# Mutating a nanobody against a sugar ABC transporter permease

The target is a sugar ABC transporter permease from Pseudonocardiaceae.

Target sequence: MNDWAHDLVRRMCDQVDETEAAAGERCPLYLHNGHWRTSARGSWTGGFWAGLLTLRALATGTGDVAPARDRLDVWADADTVLRGMIFWYGSGAERLGLIAPRSSTAKVADSLASGFDPELGAIPWGTALAADGPPVRADGAAGAVPLLDAHGHRDIARHHRDAHSRLDPDWPRGKAWLLLTDPRTDRNVSTEDSSALAIAAVALLKAGRREEGERLLRTLPEGAEYDGMTGLKVVWGDFFTFLGAAIVTGLVLPDAW

Starting nanobody, numbered sequentially along the chain: EVQLVESGGGLVKPGGSLRLSCAASGFDISKYPSAWFRQAPGKEREFVSAINRSGITYYARSVKGRFTISRDNAKNSLYLQMNSLRAEDTAVYYCAATDFAGLYEDEDWWQYWGQGTLVTVSS

A model of the two together, with the target as the first chain:
Amino acid sequence: MNDWAHDLVRRMCDQVDETEAAAGERCPLYLHNGHWRTSARGSWTGGFWAGLLTLRALATGTGDVAPARDRLDVWADADTVLRGMIFWYGSGAERLGLIAPRSSTAKVADSLASGFDPELGAIPWGTALAADGPPVRADGAAGAVPLLDAHGHRDIARHHRDAHSRLDPDWPRGKAWLLLTDPRTDRNVSTEDSSALAIAAVALLKAGRREEGERLLRTLPEGAEYDGMTGLKVVWGDFFTFLGAAIVTGLVLPDAW
Amino acid sequence: EVQLVESGGGLVKPGGSLRLSCAASGFDISKYPSAWFRQAPGKEREFVSAINRSGITYYARSVKGRFTISRDNAKNSLYLQMNSLRAEDTAVYYCAATDFAGLYEDEDWWQYWGQGTLVTVSS
Repeated sequence: MNDWAHDLVRRMCDQVDETEAAAGERCPLYLHNGHWRTSARGSWTGGFWAGLLTLRALATGTGDVAPARDRLDVWADADTVLRGMIFWYGSGAERLGLIAPRSSTAKVADSLASGFDPELGAIPWGTALAADGPPVRADGAAGAVPLLDAHGHRDIARHHRDAHSRLDPDWPRGKAWLLLTDPRTDRNVSTEDSSALAIAAVALLKAGRREEGERLLRTLPEGAEYDGMTGLKVVWGDFFTFLGAAIVTGLVLPDAW
Repeated sequence: EVQLVESGGGLVKPGGSLRLSCAASGFDISKYPSAWFRQAPGKEREFVSAINRSGITYYARSVKGRFTISRDNAKNSLYLQMNSLRAEDTAVYYCAATDFAGLYEDEDWWQYWGQGTLVTVSS
């Protein structure tokens, strides 16, 4: 019945193998002119690389996720709400029992919660990454909401989600992040940015809108690419493509991430 | 093929002004964040200024109030107006473009780079 999704899982495993060979112990960020650009720290996206390694390990029974997970700890004390994205998507191996839980995951959740600003109704963006801008932005909910919810901060998670649900971003990935965070907003993500479409596909699958999520996932090129710049693959595009296929095939439950 | 070509560098005395240009080809500069970075001899490359898709501008603390980033969509070009130049502004200035919102100060996220143009501020 889901031959296309099982085939996609196999192809994503092959792509993770290729990316890992190119990146070594660094975090892959994006593919540019046939070469992965990498970072020692992984920036806001390092959790997606740990997530890809986790999905590959679930699918194949091979690979060591612990080093990539543990390198994320460089971000544990950073003043950024994007720690939610880093540690939620980076802690899947802990939640799924592939490695022992890390105390830093819970400490980050507690630290984020302690930064809640009642006047904003949200945890503000912070100063470590792109500080010059509004304190509440679409990327700030992704990962943070489920991380807070999973670690005993459900009231803060709800307020944070609701504050972001009121945003009206004019860029496709922002719309996709909000659909993922709060599917009640029912945002229409229509774009040539296939990485945003990959996020939206997972959001639909998680919301129980399976036929729509599958249809969207099947329209993606092999590995999601950014519209407007030829040949660009991004690590979060690969993660959400693989996660979508993993949900459809039953490799993971929708709430695993 | 995406290309960025800087021009307008040169020698200028302290307190003077220069205007740098960056001609983009292979993409529509109005649809992507664009930035200037600079690298002084023996130092790491550092963020100078950026402009996002919506035209909102960002500046490093060291240049705010002296430098102005702008974009001419009809000419597919990015500009940096540099006023009140100081010796510490001496550097190679690079134009950059990216598709990644919200990470302007982190050079790891800038996908396309020009070759650079030298600005020397000296008596």

All structures and outcomes here are computed predictions, not measurements.

## The flanks of CDR3

Round 1 makes W109K in the binder's CDR3. The starting design has no reliable docked position, so Trp109 has no assignable contacts. The mutation is predicted to be deleterious. The variant cannot be placed either, leaving the result unexplained.

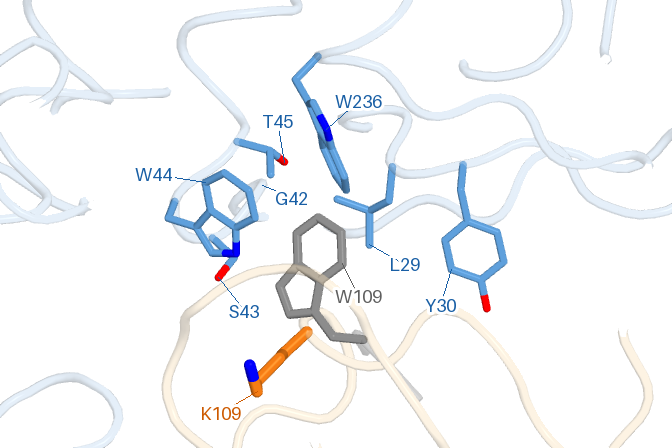
W109K near target Leu29, Tyr30 and Trp236, with the old side chain gray, the new one orange and target residues blue. Here and below, any dashes link polar atoms that lie close in one sampled model; a bond that most other predictions lack is treated as absent in the text.

Round 2 tries W110R at the neighboring tryptophan, whose partners are also unknown. Predicted binding is reduced, again without a dependable pose to interpret.

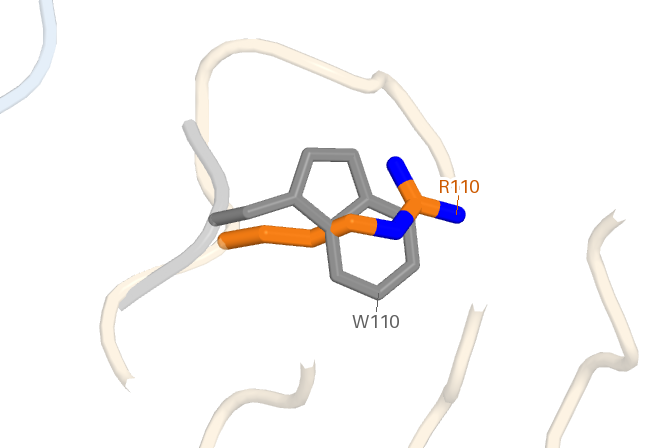
W110R, with the old binder laid onto the new pose and no target residue close enough to draw.

Round 3 applies D99Y+W109S+Y112M to the same unplaced loop. Predicted affinity falls. Docking stays uncertain, no single mutation can be blamed, and the starting design remains the baseline.

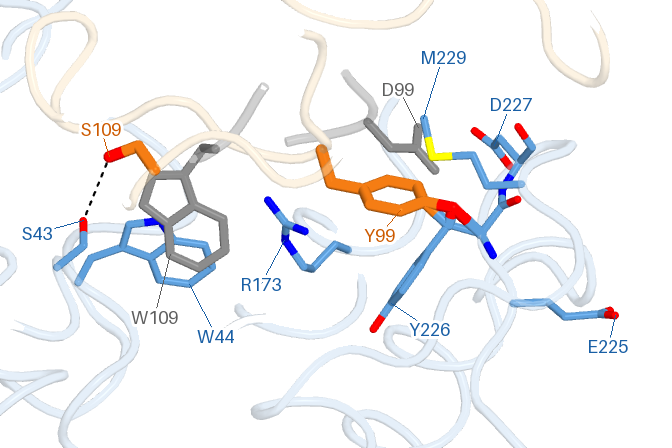
D99Y and W109S, with target Trp44, Tyr226, Asp227 and Met229.

Round 4 makes D99P, replacing an aspartate with no established contacts. Predicted binding is greatly improved, and this becomes the baseline. A defined pose emerges, with binder Pro99 against target Met229 and Leu232. Proline probably helps by restraining the loop and removing a charge beside these nonpolar residues.

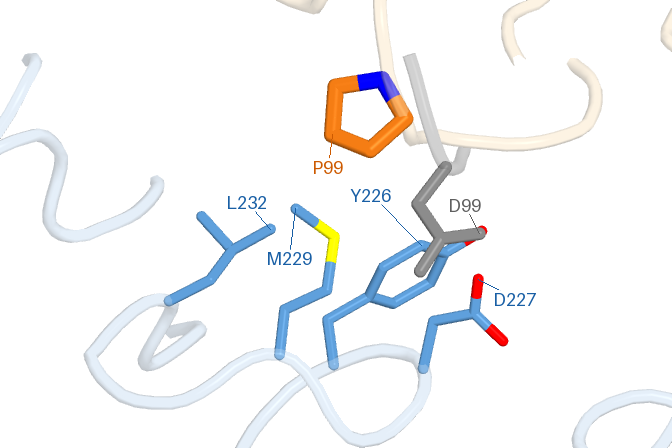
D99P, with target Tyr226, Asp227, Met229 and Leu232.

## The surface around target Tyr30, Ser43 and Trp236

Round 5 tests W109F. Binder Trp109 lies against target Leu29, Tyr30, Ser43, Trp44, Thr45 and Trp236, and hydrogen-bonds to Ser43. The modelled interaction gets weaker, so tryptophan stays. Phe109 loses Tyr30 and Ser43, plausibly because its ring is smaller and cannot donate a hydrogen bond.

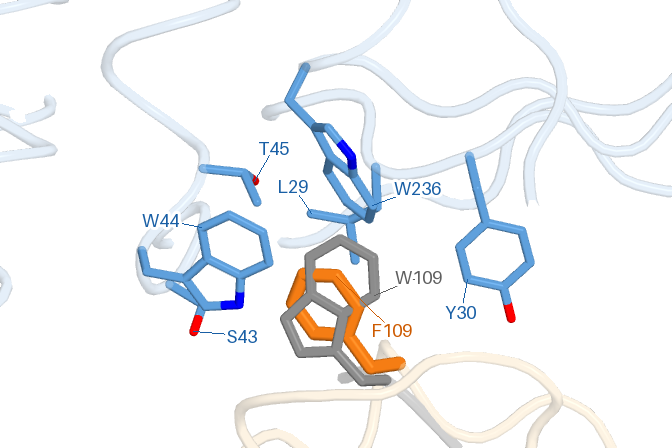
W109F among target Leu29, Tyr30, Ser43 and Trp236.

Round 6 introduces D106S where the binder's aspartate hydrogen-bonds to target Ser43. This is predicted to impair binding and is dropped. Ser106 finds no lasting partner, perhaps being too short. New contacts elsewhere, including one from binder Tyr104 to target Asp139, apparently do not compensate.

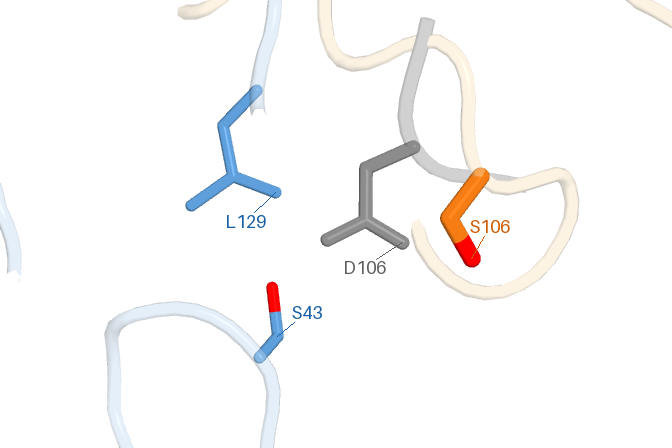
D106S, with target Ser43 and Leu129.

Round 7, F100W, enlarges a binder residue that touches target Tyr30, Tyr226, Leu232, Val234 and Trp236. Predicted affinity falls sharply, and the baseline stands. The complex no longer has a reliable arrangement, suggesting that this hydrophobic patch cannot accommodate the larger ring.

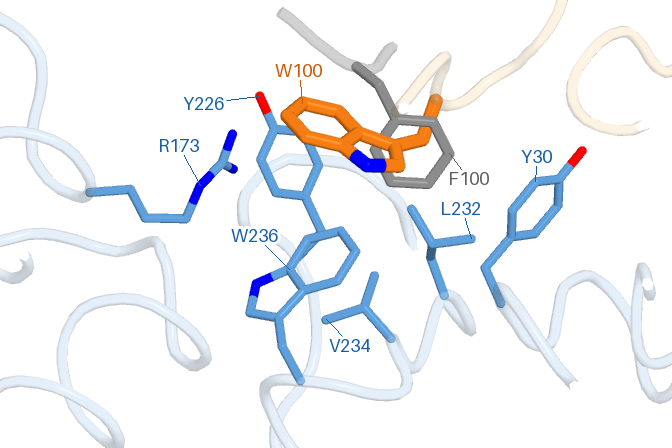
F100W, with target Tyr30, Tyr226, Leu232, Val234 and Trp236.

Round 8 shrinks the same phenylalanine with F100V. The mutation is predicted to be beneficial and joins D99P in the baseline. Val100 keeps all those partners except Trp236. Binder Thr98 gains a hydrogen bond to target Tyr30, binder Arg53 gains one to the backbone of target Asp227, and binder Pro99 reaches target His32. Although some other contacts disappear, the compact side chain may let the loop settle more comfortably.

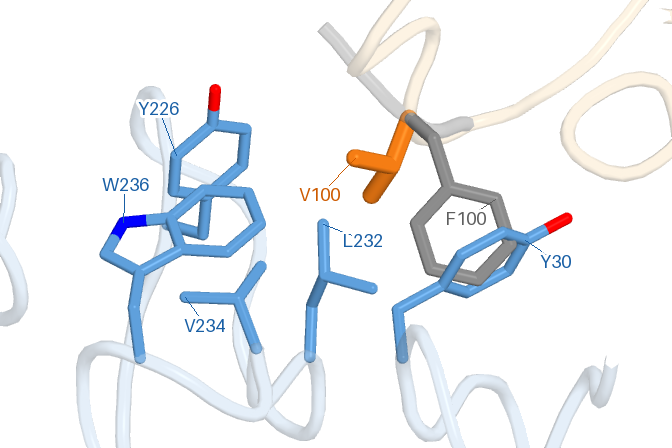
F100V near target Tyr30, Tyr226, Leu232 and Val234, with the old binder laid onto the new pose.

## The strands bearing target Tyr30, His32 and Arg37

Round 9 combines P99W+W110E+Q111T. Binder Pro99 rests on target Tyr30, His32 and Leu232, while the binder's Trp110 backbone and Gln111 hydrogen-bond to target Arg37 and Tyr30, respectively. The combination is predicted to be strongly deleterious and is discarded. No trustworthy pose remains. Exchanging proline for a bulky ring is a possible cause, but the effects cannot be separated.

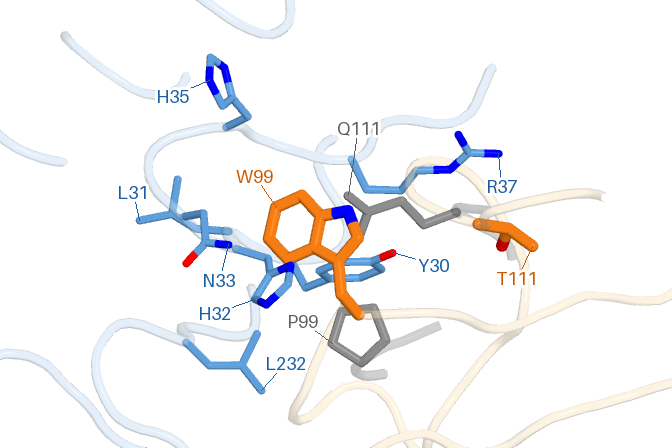
P99W and Q111T near target Tyr30, His32 and Arg37, with the variant laid onto the earlier design's pose.

Round 10 makes W109M. Binder Trp109 now contacts target Leu29, Tyr30, Ser43, Thr45 and Trp236. The modelled interaction gets much weaker, and tryptophan is retained. Met109 keeps Leu29, Trp236 and a backbone hydrogen bond to Tyr30, but loses the bond to Ser43. A flexible chain seems a poor substitute for the broad indole ring.

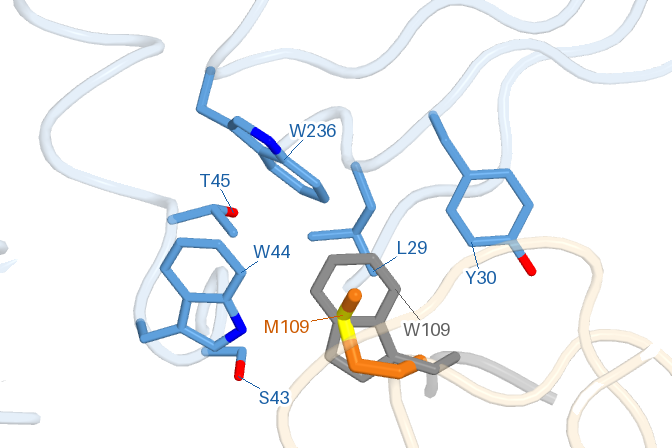
W109M, with target Leu29, Tyr30, Ser43 and Trp236.

Round 11 tries T98Y at the binder threonine that hydrogen-bonds to target Tyr30. Predicted binding is greatly reduced, so Thr98 stays. Tyr98 makes no persistent contact and the pose shifts, separating binder Arg53 from target Asp227 and binder Pro99 from target His32. Tyrosine likely carries its hydroxyl too far out to replace threonine's.

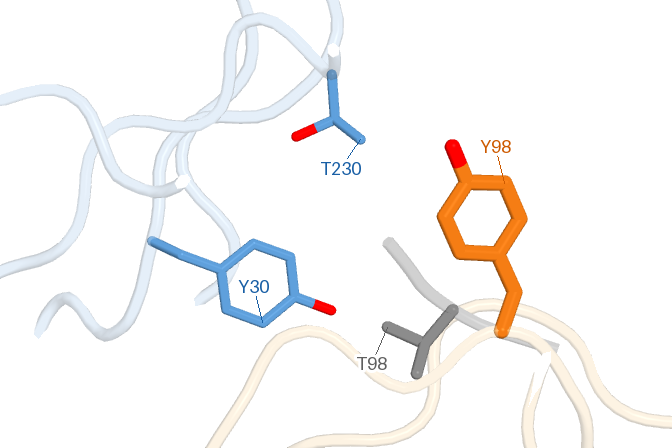
T98Y, with target Tyr30 and Thr230.

Round 12 brings together V100I+G102W+D108Y. Binder Val100 occupies the hydrophobic patch, and the binder's Gly102 backbone bonds to target Trp44. Binder Asp108 touches target Ser39 and bonds through its backbone to target Arg37. Predicted affinity falls steeply, and none is kept. The binder can no longer be placed with confidence; added bulk at any of these positions could crowd the interface.

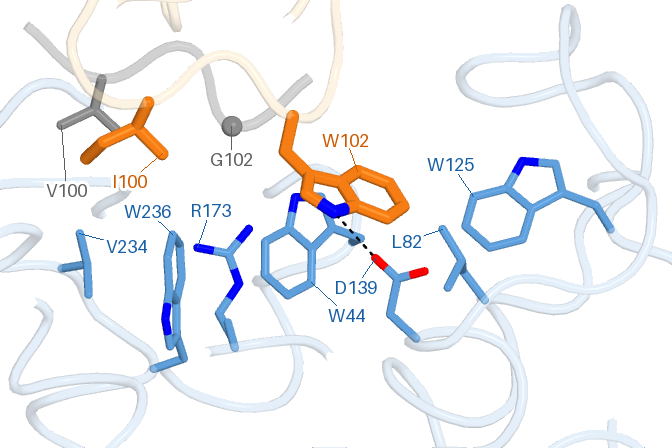
V100I and G102W, with target Trp44, Arg173, Val234 and Trp236.

Round 13 tests W110Y, where the binder's only contact is a backbone hydrogen bond to target Arg37. Predicted affinity rises, and Tyr110 enters the baseline. The same bond persists and no new contact appears, so the contacts do not explain the gain.

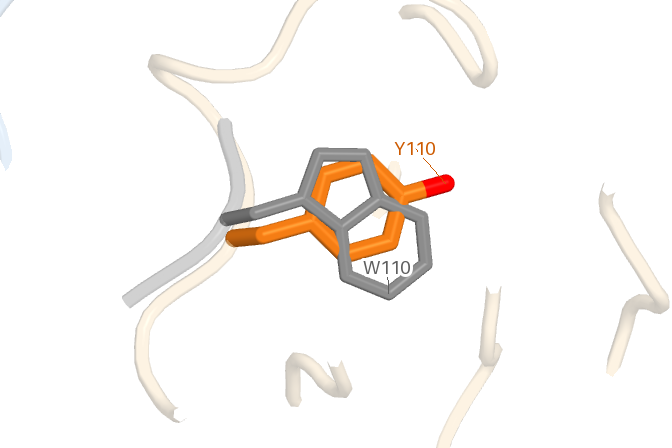
W110Y, with no target residue near enough to draw.

## Target Trp44 and its surroundings

Round 14 makes I56R+G102E+W109M. Binder Ile56, in CDR2, has no stable partner, and binder Gly102 bonds through its backbone to target Trp44. Binder Trp109 meets target Leu29, Tyr30, Thr45 and Trp236. The set is predicted to impair binding and is not adopted. Arg56 stays unengaged, while Glu102 contacts target Trp44 and Trp236 and forms a salt bridge with target Arg173. Met109 loses Thr45 and Trp236, which may outweigh the new charge pair.

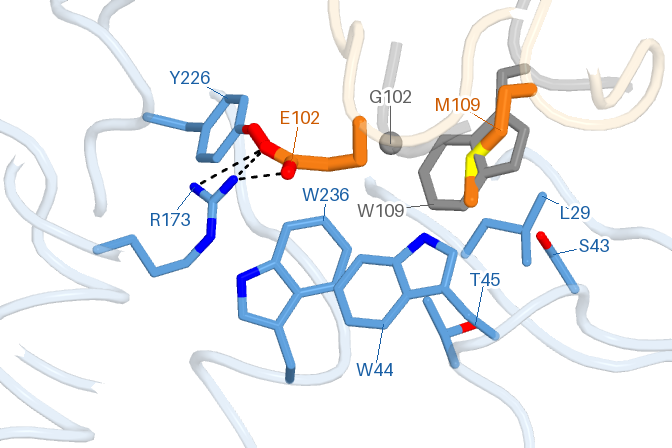
W109M and G102E, with target Leu29, Trp44, Arg173 and Trp236.

Round 15 applies W109M alone, replacing the same tryptophan in the same baseline. Predicted binding is markedly reduced, so the baseline holds. Met109 retains only target Tyr30, and binder Thr98 loses its bond to that residue. Lost aromatic packing is again the likely cause. The milder decline in round 14 suggests that its other mutations partly offset the methionine.

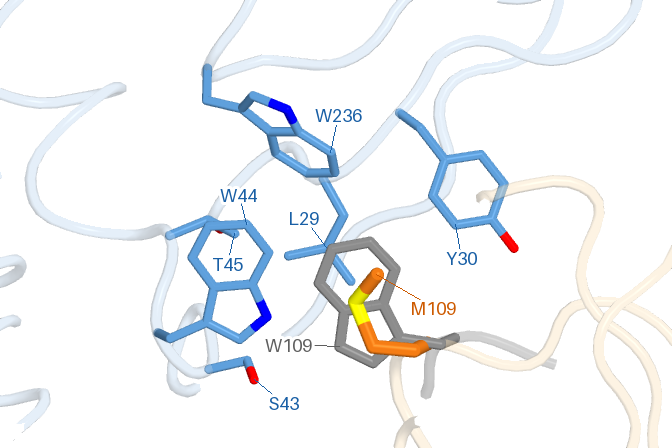
W109M near target Tyr30, Trp44, Thr45 and Trp236.

Round 16 combines K31D+L103P+Q111L. Binder Lys31, in CDR1, grazes target Met229, binder Leu103 lies against target Leu129 and Ala130, and binder Gln111 hydrogen-bonds to target His32. The modelled interaction gets stronger, and all three are carried forward. Asp31 has no lasting contact, Pro103 sits against target Trp44 and Leu129, and Leu111 leans on His32. Binder Tyr58 regains target Asp132 and binder Asp108 hydrogen-bonds to target Ser39, although binder Gly102 loses its bond to Trp44. A stiffer loop and better nonpolar fit may both contribute, but neither is tested alone.

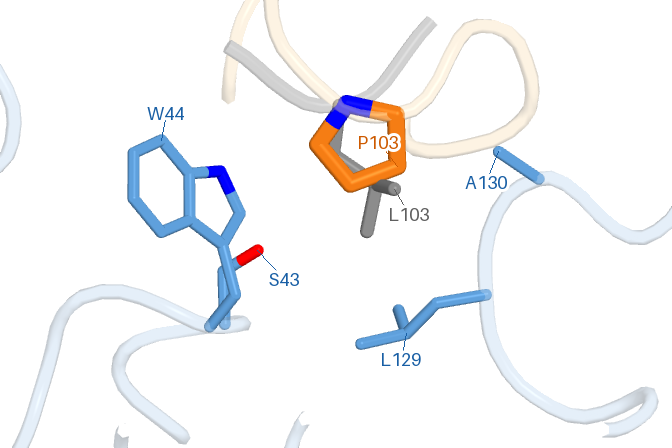
L103P, with target Ser43, Trp44, Leu129 and Ala130.

## The whole interface

The best design carries K31D+D99P+F100V+L103P+W110Y+Q111L. Its predicted binding is greatly improved over the start, and its interface is modelled with confidence.

Final sequence: EVQLVESGGGLVKPGGSLRLSCAASGFDISDYPSAWFRQAPGKEREFVSAINRSGITYYARSVKGRFTISRDNAKNSLYLQMNSLRAEDTAVYYCAATPVAGPYEDEDWYLYWGQGTLVTVSS

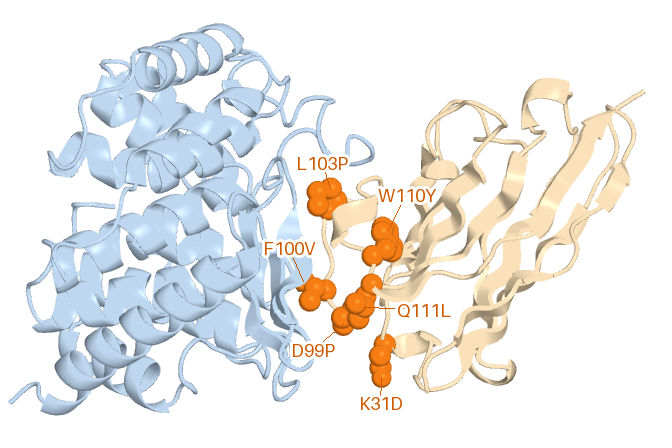
The final complex, with the target pale blue, the binder pale orange and side chains that differ from the start as orange spheres.

The predictions favor an interface carried by the binder's CDR3. They prefer tryptophan at 109, spanning target Leu29, Tyr30, Thr45 and Trp236 while hydrogen-bonding to Ser43. Near target Tyr30 and Leu232 they prefer compact residues: a hydrogen-bonding threonine at 98, a rigid proline at 99 and a hydrophobic valine at 100. Tyrosine at 110 and aspartate at 106 also fare better than the alternatives tried.

Binder Pro103 and Leu111 supply nonpolar contacts, though their benefit is predicted only together with Asp31. Polar support comes from positions never varied alone: binder Arg53 forms a salt bridge with target Asp227, binder Tyr104 and Glu105 bond to the target backbone from Ala130 to Asp132, and binder Asp108 engages target Arg37 and Ser39.

The predictions disfavor replacing binder Trp109 and introducing large aromatic rings at 98 or 100.